The binder covers a patch of short strands and neighbouring loops on a pirin family protein from Hyphomicrobiales. The surface mixes hydrophobic side chains with glutamines, arginines and exposed backbone.

Target sequence: MTVETSGLRGSGIVAPDTHLVQAQGPFQLRRIRPGISLGRSDDAGFGGLGLIDHARLQPGLVVRMHEHRNDEIISYMRSGRMQHTDSAGRSEVISPDRLMVMNAGSGFSHEEAVIGSDPIEMLQIFVRPDVANMEPDVQFIGLDEAERLNQWRLLTGPVGSGAPSFVRQAIYLYDTHVSAGVSIELPLVPGFDRWL

The binder is a nanobody, which starts as: QVQLVESGGGLVQSGDSLRLSCTASGRIADFDILGWYRQAPGKRRELVADIYSGDATNYADSVKGRFTISRDNTKDTVYLQMNSLKPEDTAVYYCNAFDVPGVEKYWGKGTQVTVSS

In silico complex, binder last:
């Protein structure tokens, strides 16, 4: 993962050795704590960005029903399929073609199960909400791979931003698939820092 | 903060059986992966067996067919039944619990198992 802060003076690359690594059985995790990665001692996060988990989960794992509070969580799948089941009775499959955004607020519980015989590779991006204890919500967005070919695809933005999903913080999420030999410019959102 | 306390270790002869217990200060149902590891002198700590939520199990090749991991959620205890013990099973055995959503591992202090020939 490459870190880029806004402005040319603030650009940098963060080496993986600042990450927290945990692995046990069918579960592997690399936790990026962006403030720690940038050498801060007073805040493990970076503005509204709390942390990023890069996780690999093997078939047969069920992450038991557990609660989040005051986390805005973007579940971004690289590969595999995962069954989300929550305390409100919703059941959805998430995959590289289907993004989940959880707005946990005052409390939201869910369990997650690896589906089929293929491992999961994913990012969970934890965004710190601007207001605590808001009404819980969860969003599922269908994704079209063609929309990110050699261009930036907007996935998530602040409430009212027009993005297909929202978090309750001043954070935008984009992705892209860049073909060999192609260059594209980073998205410009005035007044925002960028993390790549 | 969860504490794990192992018991049941000791000195036995080759071919004997032992049952290790690991009792948690909290609910073991709150962990997605429970396991037993061992460390012999001069070696790295290695997985012996683990049990997942939903009761799927996994064993190191060296213990398959001889060792059985199980749990009793009502007693908050994880067990390792060790049959047909061999001198190479001599090690300190550690209980482990992993809370996947919290990304937290907990280790016991270990219990010595010594198998004489």
């Amino acid at each position: 993962m490459t870190v880029e802060t806004s402005g040319l003076r603030g650009s940098g690359i963060v080496a993986p050795d600042t990450h927290l690594v945990q692995a046990q059985g069918p579960f592997q995790l690399r936790r990026i704590r962006p403030g720690i990665s940038l050498g801060r001692s007073d805040d493990a996060g970076f503005g509204g960005l709390g942390l990023i988990d890069h996780a690999r989960l093997q078939p047969g794992l069920v992450v038991r029903m557990h609660e989040h509070r005051n986390d805005e969580i973007i579940s971004y799948m690289r590969s595999g399929r995962m069954q989300h089941t929550d305390s409100a009775g919703r059941s959805e499959v998430i995959s590289p073609d289907r993004l989940m955004v959880m707005n946990a607020g005052s409390g939201f519980s869910h369990e997650e199960a690896v589906i089929g015989s293929d491992p999961i590779e994913m990012l969970q991006i934890f965004v710190r909400p601007d207001v605590a204890n808001m009404e819980p919500d969860v969003q599922f967005i269908g994704l079209d791979e063609a929309e990110r070919l050699n261009q930036w695809r907007l996935l998530t933005g602040p409430v009212g931003s027009g993005a297909p999903s929202f978090v309750r913080q001043a954070i935008y999420l984009y992705d892209t698939h860049v073909s060999a030999g192609v260059s594209i410019e980073l998205p410009l959102v005035p007044g925002f820092d960028r993390w790549l | 903060q969860v504490q794990l306390v192992e018991s049941g270790g000791g000195l036995v002869q080759s071919g004997d059986s032992l049952r290790l217990s690991c009792t948690a200060s909290g609910r073991i149902a709150d962990f997605d992966i429970l396991g037993w590891y061992r460390q012999a002198p001069g070696k790295r700590r290695e997985l012996v067996a683990d049990i997942y939520s939903g009761d799927a199990t996994n064993y190191a090749d060296s213990v398959k067919g001889r060792f059985t991991i199980s749990r009793d959620n009502t007693k908050d205890t994880v067990y390792l039944q060790m049959n047909s013990l061999k001198p190479e099973d001599t090690a300190v055995y550690y209980c482990n619990a992993f809370d996947v959503p919290g990304v937290e591992k907990y280790w016991g202090k270990g219990t010595q198992v010594t198998v004489s020939s």

Every structure and outcome here is a computed prediction, with no binding measurement behind it. Numbering runs sequentially along each chain. Each step mutates the running best in the nanobody's binding loops, CDR1, CDR2 and CDR3.

## Step 1: Isoleucine at 100

The first mutation is V to I at position 100, in CDR3, where valine rests against the target's F27 and V63. The variant ranks better and becomes the running best. Isoleucine keeps those contacts and also reaches target L61, although binder I33 loses touch with target P26. The extra carbon probably fills this hydrophobic patch more completely.

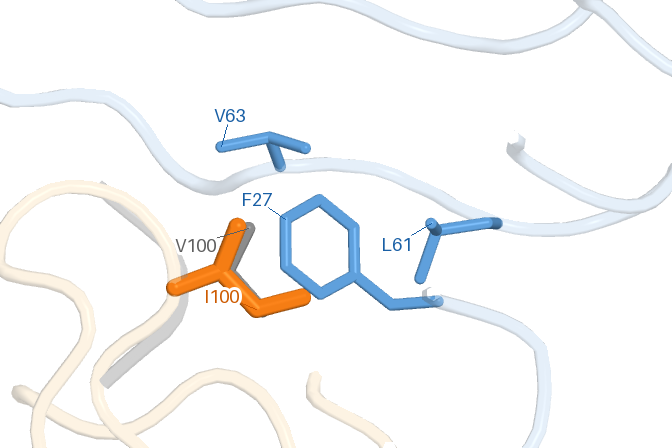
V to I at position 100, with the old side chain gray, the new one orange, and target F27, L61 and V63 blue. Each close-up shows one of several predicted models, with close polar atoms joined by dashes; the text follows the consensus of the predictions, so the two can differ.

## Step 2: Positions 31, 32 and 98

CDR1 takes F to R at position 31 and D to G at position 32, while CDR3 takes F to H at position 98. F31 only grazes target R64, but D32 forms a salt bridge with it and hydrogen-bonds to its backbone. F98 lies against target Q24 and F27.

This design ranks far worse, and no reliable pose emerges. Losing the acid or the hydrophobic ring could be responsible, but the effects cannot be separated.

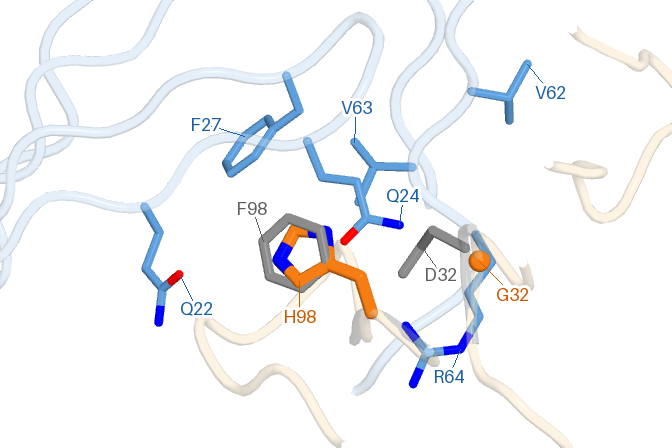
F to H at position 98 and D to G at position 32, overlaid on the earlier pose near target Q24, F27 and R64.

## Step 3: Lysine at 30

Next comes D to K at position 30, a CDR1 residue whose backbone hydrogen-bonds to target R64. The variant is predicted to bind more weakly. Lysine finds no lasting partner, and binder D32 and D99 both lose their salt bridges to R64. Reversing a charge beside this arginine seems to unsettle the surrounding network.

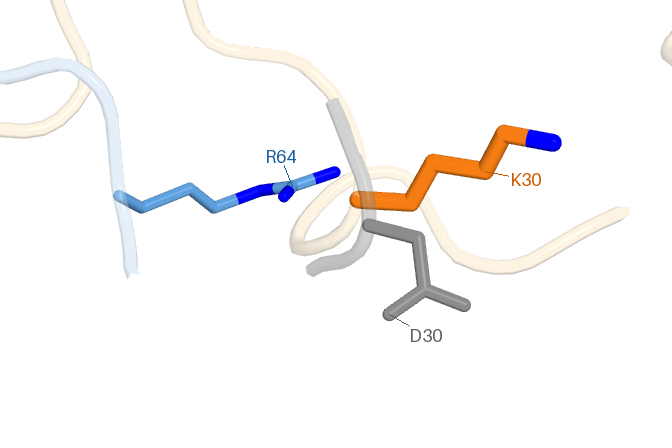
D to K at position 30, beside target R64.

## Step 4: Serine at 105

In CDR3, K to S at position 105 replaces a lysine that touches target Q22 and hydrogen-bonds to the backbone of A23. The ranking hardly moves, so lysine stays. Serine hydrogen-bonds to target Q24 instead, suggesting an even trade of polar contacts.

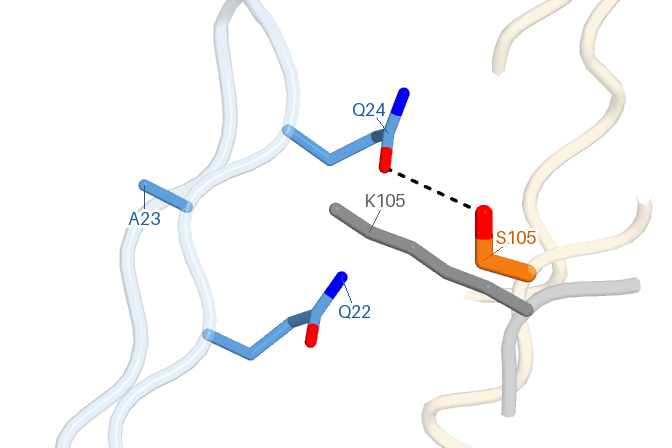
K to S at position 105, with target Q22, A23 and Q24.

## Step 5: Tyrosine at 100

The mutation I to Y at position 100 puts a ring where isoleucine meets target F27, L61 and V63. By the score, the result is far inferior. Tyrosine keeps F27 and V63, loses L61, and reaches target L29 and L57. A longer reach need not mean a better fit: the ring may be too bulky, or its hydroxyl costly to bury.

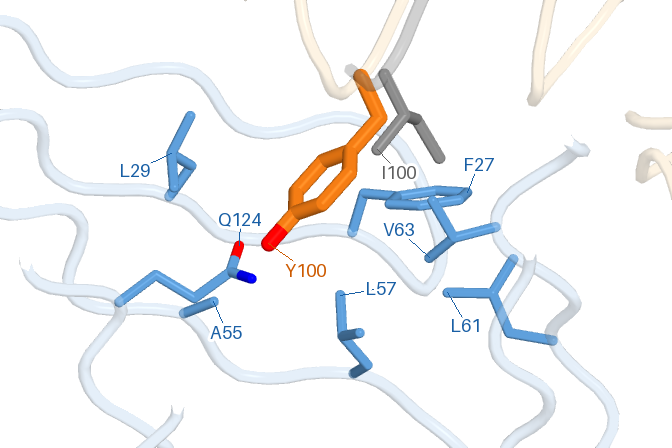
I to Y at position 100, among target F27, L29, L57, L61 and V63.

## Step 6: Proline at 100

The same isoleucine, seated on target F27, L61 and V63, now undergoes I to P at position 100. The design is predicted to bind far worse and cannot be placed with confidence. Proline restricts the backbone and has less reach, so it may both distort CDR3 and leave the patch underfilled.

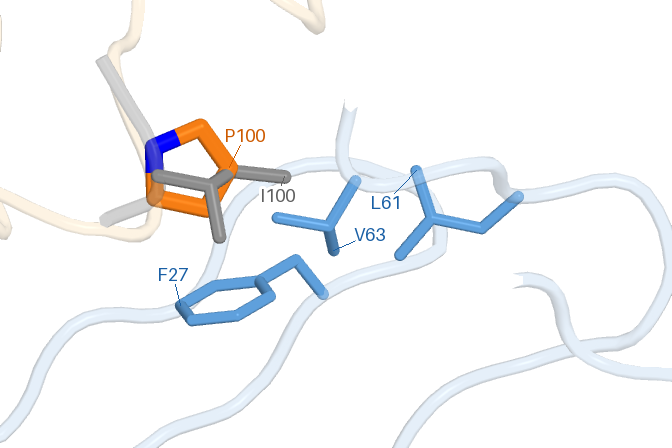
I to P at position 100, with target F27, L61 and V63.

## Step 7: Positions 29 and 32

CDR1 receives A to F at position 29 and D to E at position 32. A29 just brushes target R64, while D32 engages both its charge and its backbone. The pair is predicted to bind more tightly, and both mutations carry forward.

E32 preserves the R64 interactions and adds packing against target V63, while F29 has no stable contact. Binder R27 also ends up near R64, a potentially repulsive pairing. The longer acid is a plausible source of the gain, but neither mutation is tested alone.

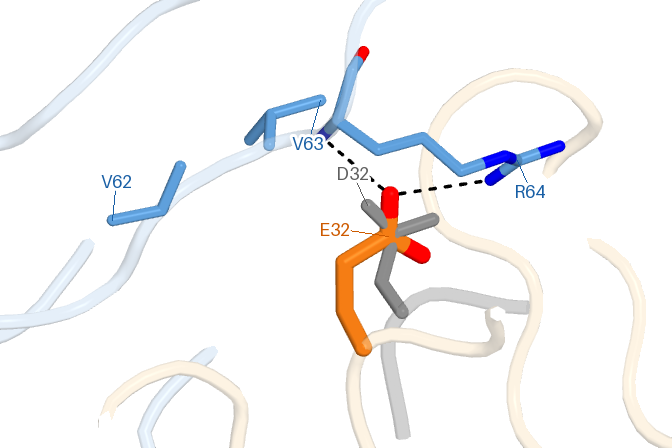
D to E at position 32, alongside target V62, V63 and R64.

## Step 8: Positions 54, 56 and 103

This step combines G to T at position 54, A to V at position 56 and V to L at position 103. The first two, in CDR2, have no steady hold on the target. V103, in CDR3, touches target Q22, L29 and R31.

The combination is superior by the score and becomes the running best. T54 hydrogen-bonds to the backbone of target G60 and leans on V62, while binder S53 lets go of V62. V56 skims G60, and L103 settles against target F27 and L29. Either the new CDR2 contacts or the more hydrophobic CDR3 packing could explain the gain.

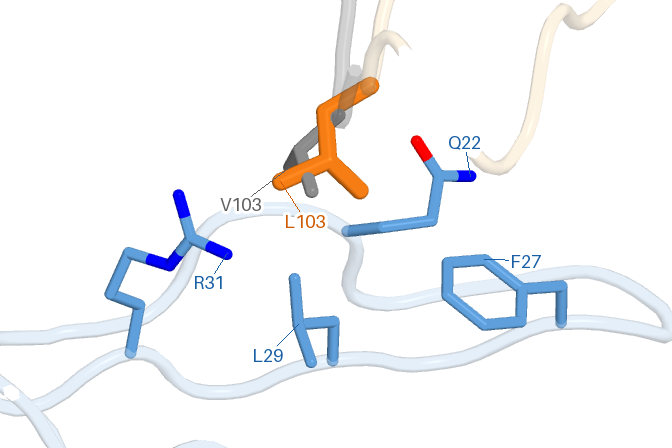
V to L at position 103, with target Q22, F27, L29 and R31.

## Step 9: Positions 32, 56 and 100

Here the mutations are E to D at position 32, V to Y at position 56 and I to V at position 100. On the target, E32 holds V63 and R64, V56 scarcely reaches G60, and I100 covers F27 and V63.

Predicted binding is far weaker. D32 keeps R64 but loses V63, Y56 rests on G60, and V100 retains isoleucine's partners. Shortening two side chains around V63 may loosen the packing, though the bulky tyrosine could also contribute.

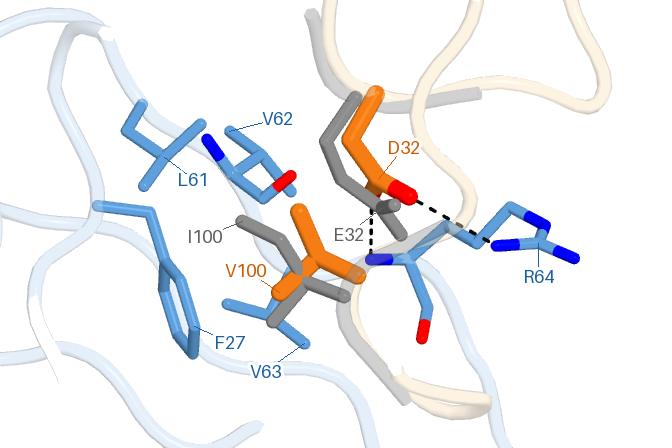
E to D at position 32 and I to V at position 100, near target F27, V63 and R64.

## Step 10: Positions 32, 54 and 56

Now E to D at position 32 joins T to G at position 54 and V to I at position 56. E32 contacts target V63 and R64, T54 holds target G60 and V62, and V56 grazes G60.

The variant ranks about the same and is not kept. D32 retains the salt bridge, G54 loses contact, and I56 packs against G60. Binder S53 gains hydrogen bonds to the backbone of G60 and V62, perhaps standing in for the threonine.

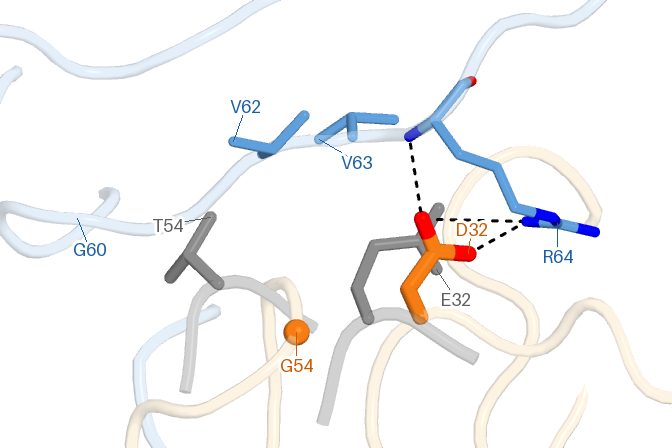
E to D at position 32 and T to G at position 54, with target G60, V62, V63 and R64.

## Step 11: Positions 33, 53 and 105

All three loops change, with I to F at position 33, S to I at position 53 and K to Y at position 105. I33 sits on target P26 and L61, S53 lightly meets target V62, and K105 touches target Q22. The design ranks far worse and yields no dependable pose. Larger side chains may crowd the interface, but no single one can be blamed.

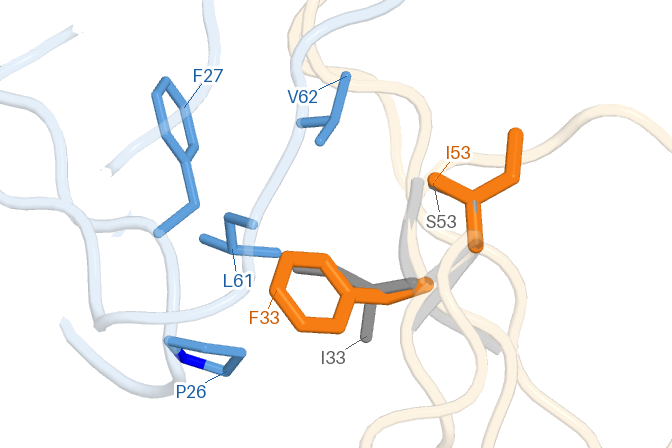
I to F at position 33 and S to I at position 53, overlaid on the earlier pose near target P26, L61 and V62.

## Step 12: Leucine at 52

In CDR2, Y to L at position 52 removes a ring lying across target P26, G60 and L61. Predicted binding is essentially unchanged, and tyrosine stays. Leucine still covers P26 and G60, so a medium-sized hydrophobic side chain appears sufficient.

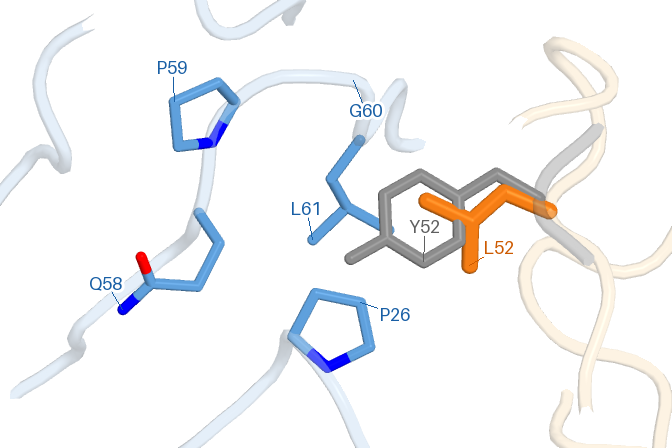
Y to L at position 52, with target P26, G60 and L61.

## Step 13: Tyrosine at 32

The mutation E to Y at position 32 replaces the acid that touches target V63 and grips both the side chain and backbone of R64. This variant is predicted to bind far more weakly. Tyrosine makes no lasting contact, although binder F31 now leans on R64. Since both D and E engage that arginine, the lost salt bridge and hydrogen bond are the likely cause.

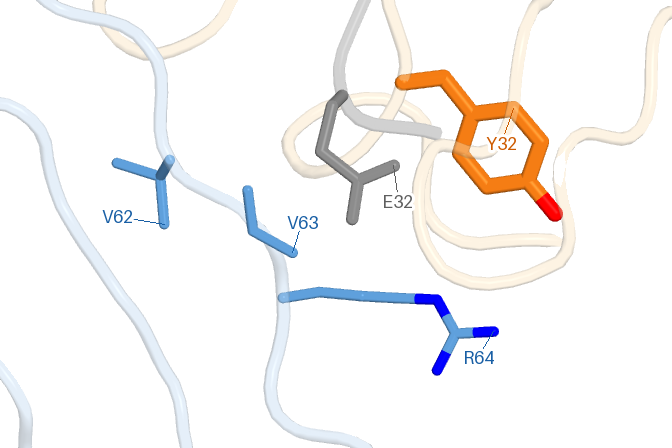
E to Y at position 32, beside target V62, V63 and R64.

## Step 14: Positions 50, 98 and 105

This variant carries D to I at position 50, F to W at position 98 and K to S at position 105. D50, in CDR2, hardly reaches target P26. F98 packs against target Q22 and F27, and K105 against Q22.

The result is level with the running best, which stands. I50 rests on P26, W98 keeps phenylalanine's partners, and S105 loses contact. A larger aromatic seems acceptable at 98, though gains and losses could be cancelling.

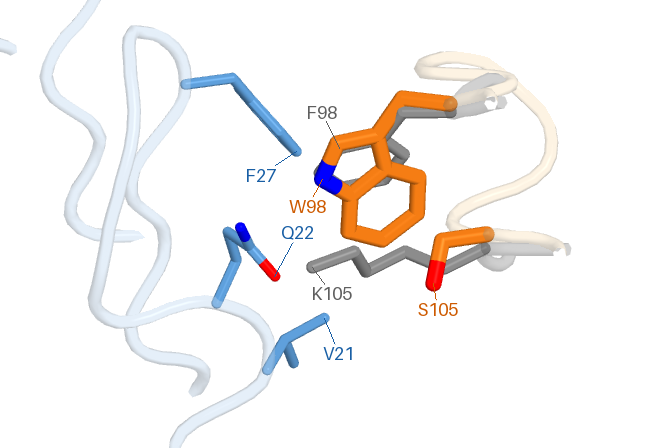
F to W at position 98 and K to S at position 105, with target V21, Q22 and F27.

## Step 15: Positions 53, 99 and 101

The mutations are S to T at position 53 and, in CDR3, D to T at position 99 and P to E at position 101. S53 brushes target V62, D99 forms a salt bridge with target R64, and P101 nestles against target V63, R64 and H66.

The design ranks worse. Neither threonine holds the target, and E101 hydrogen-bonds to H66 but gives up V63 and R64. Binder E32 also loses its salt bridge to R64, while D30 gains one. The new polar contacts apparently fail to repay the disruption around the arginine.

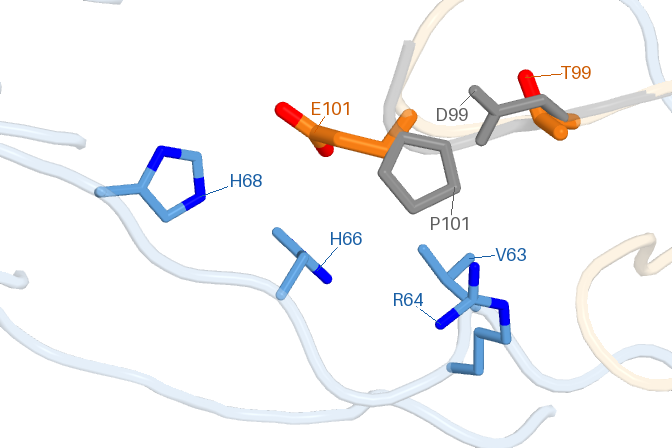
P to E at position 101 and D to T at position 99, near target V63, R64 and H66.

## Step 16: Positions 52 and 105

Here Y to L at position 52 is paired with K to S at position 105. Y52 contacts target P26, G60 and L61, and K105 contacts target Q22. The ranking holds steady, and neither mutation is adopted. L52 keeps tyrosine's partners, while S105 only skims target Q24. As in the separate tests, both substitutions look well tolerated.

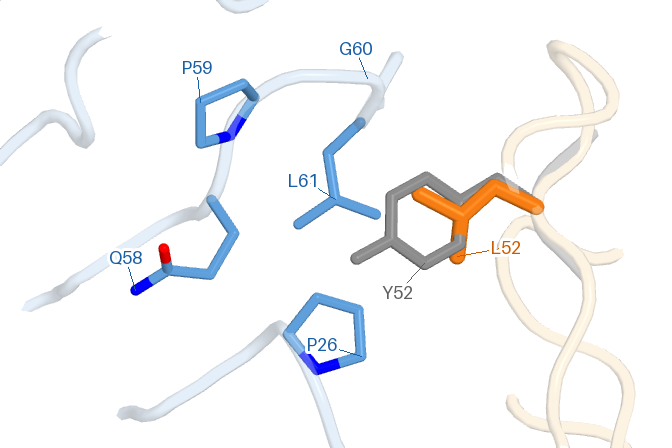
Y to L at position 52, shown against target P26, G60 and L61.

## Step 17: Positions 98 and 105

CDR3 takes F to S at position 98 and K to M at position 105. Both old residues touch target Q22, and F98 also meets target F27. The variant is far inferior by the score, with no trustworthy pose. Because 105 tolerates serine, losing the ring at 98 is the likelier cause, although methionine is not tested alone.

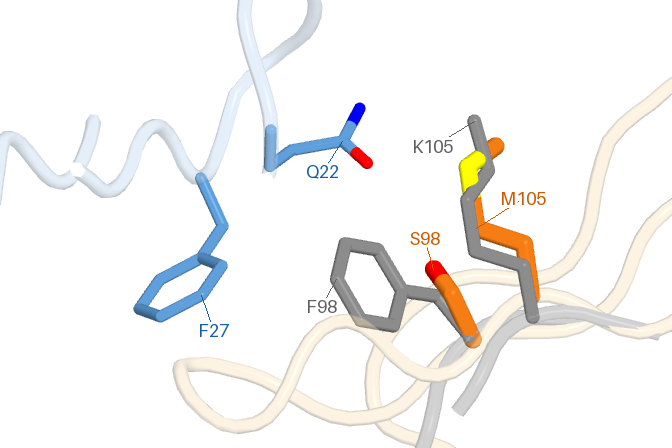
K to M at position 105 and F to S at position 98, overlaid on the earlier pose beside target Q22 and F27.

## Step 18: Tyrosine at 53

In CDR2, S to Y at position 53 enlarges a residue that only just reaches target V62. The design is predicted to bind worse. Tyrosine packs against target V62 and R64, but binder I33 and Y52 both lose target L61. Making room for the ring may shift its neighbours away from useful contacts.

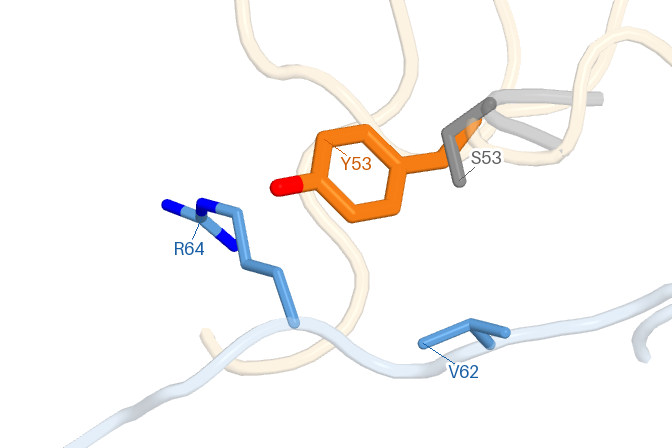
S to Y at position 53, with target V62 and R64.

## The overall best

The design from step 8 is the overall best: QVQLVESGGGLVQSGDSLRLSCTASGRIFDFEILGWYRQAPGKRRELVADIYSTDVTNYADSVKGRFTISRDNTKDTVYLQMNSLKPEDTAVYYCNAFDIPGLEKYWGKGTQVTVSS

It carries A to F at position 29, D to E at 32, G to T at 54, A to V at 56, V to I at 100 and V to L at 103. It ranks far better than the start, and its interface is predicted with moderate confidence.

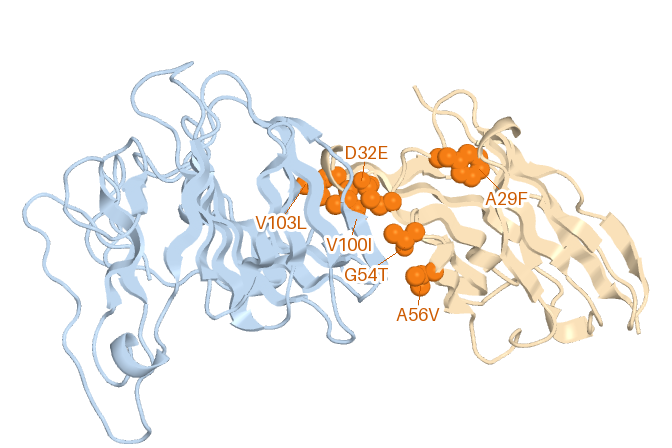
The final complex, with the target pale blue, the binder pale orange, and side chains that differ from the start as orange spheres.

## What this target wants

The predictions favor acids around target R64. Binder position 32 is the clearest case, where E or D supplies a salt bridge and a hydrogen bond to the target backbone. D30, D99 and P101 complete the contacts around that arginine.

On the hydrophobic patch formed by target F27, L29, L61 and V63, the predictions favor a close fit: isoleucine at binder position 100 and probably a large aromatic, F or W, at 98. Binder I33, T54 and L103 extend the interface, though their individual contributions are not isolated. Position 52 accepts Y or L, and 105 accepts K or S.

The binder residues to avoid, by these predictions, are lysine at 30, tyrosine at 32 or 53, and tyrosine or proline at 100. Combinations that put a small or polar residue at 98, or remove D99 and P101 together, also rank poorly.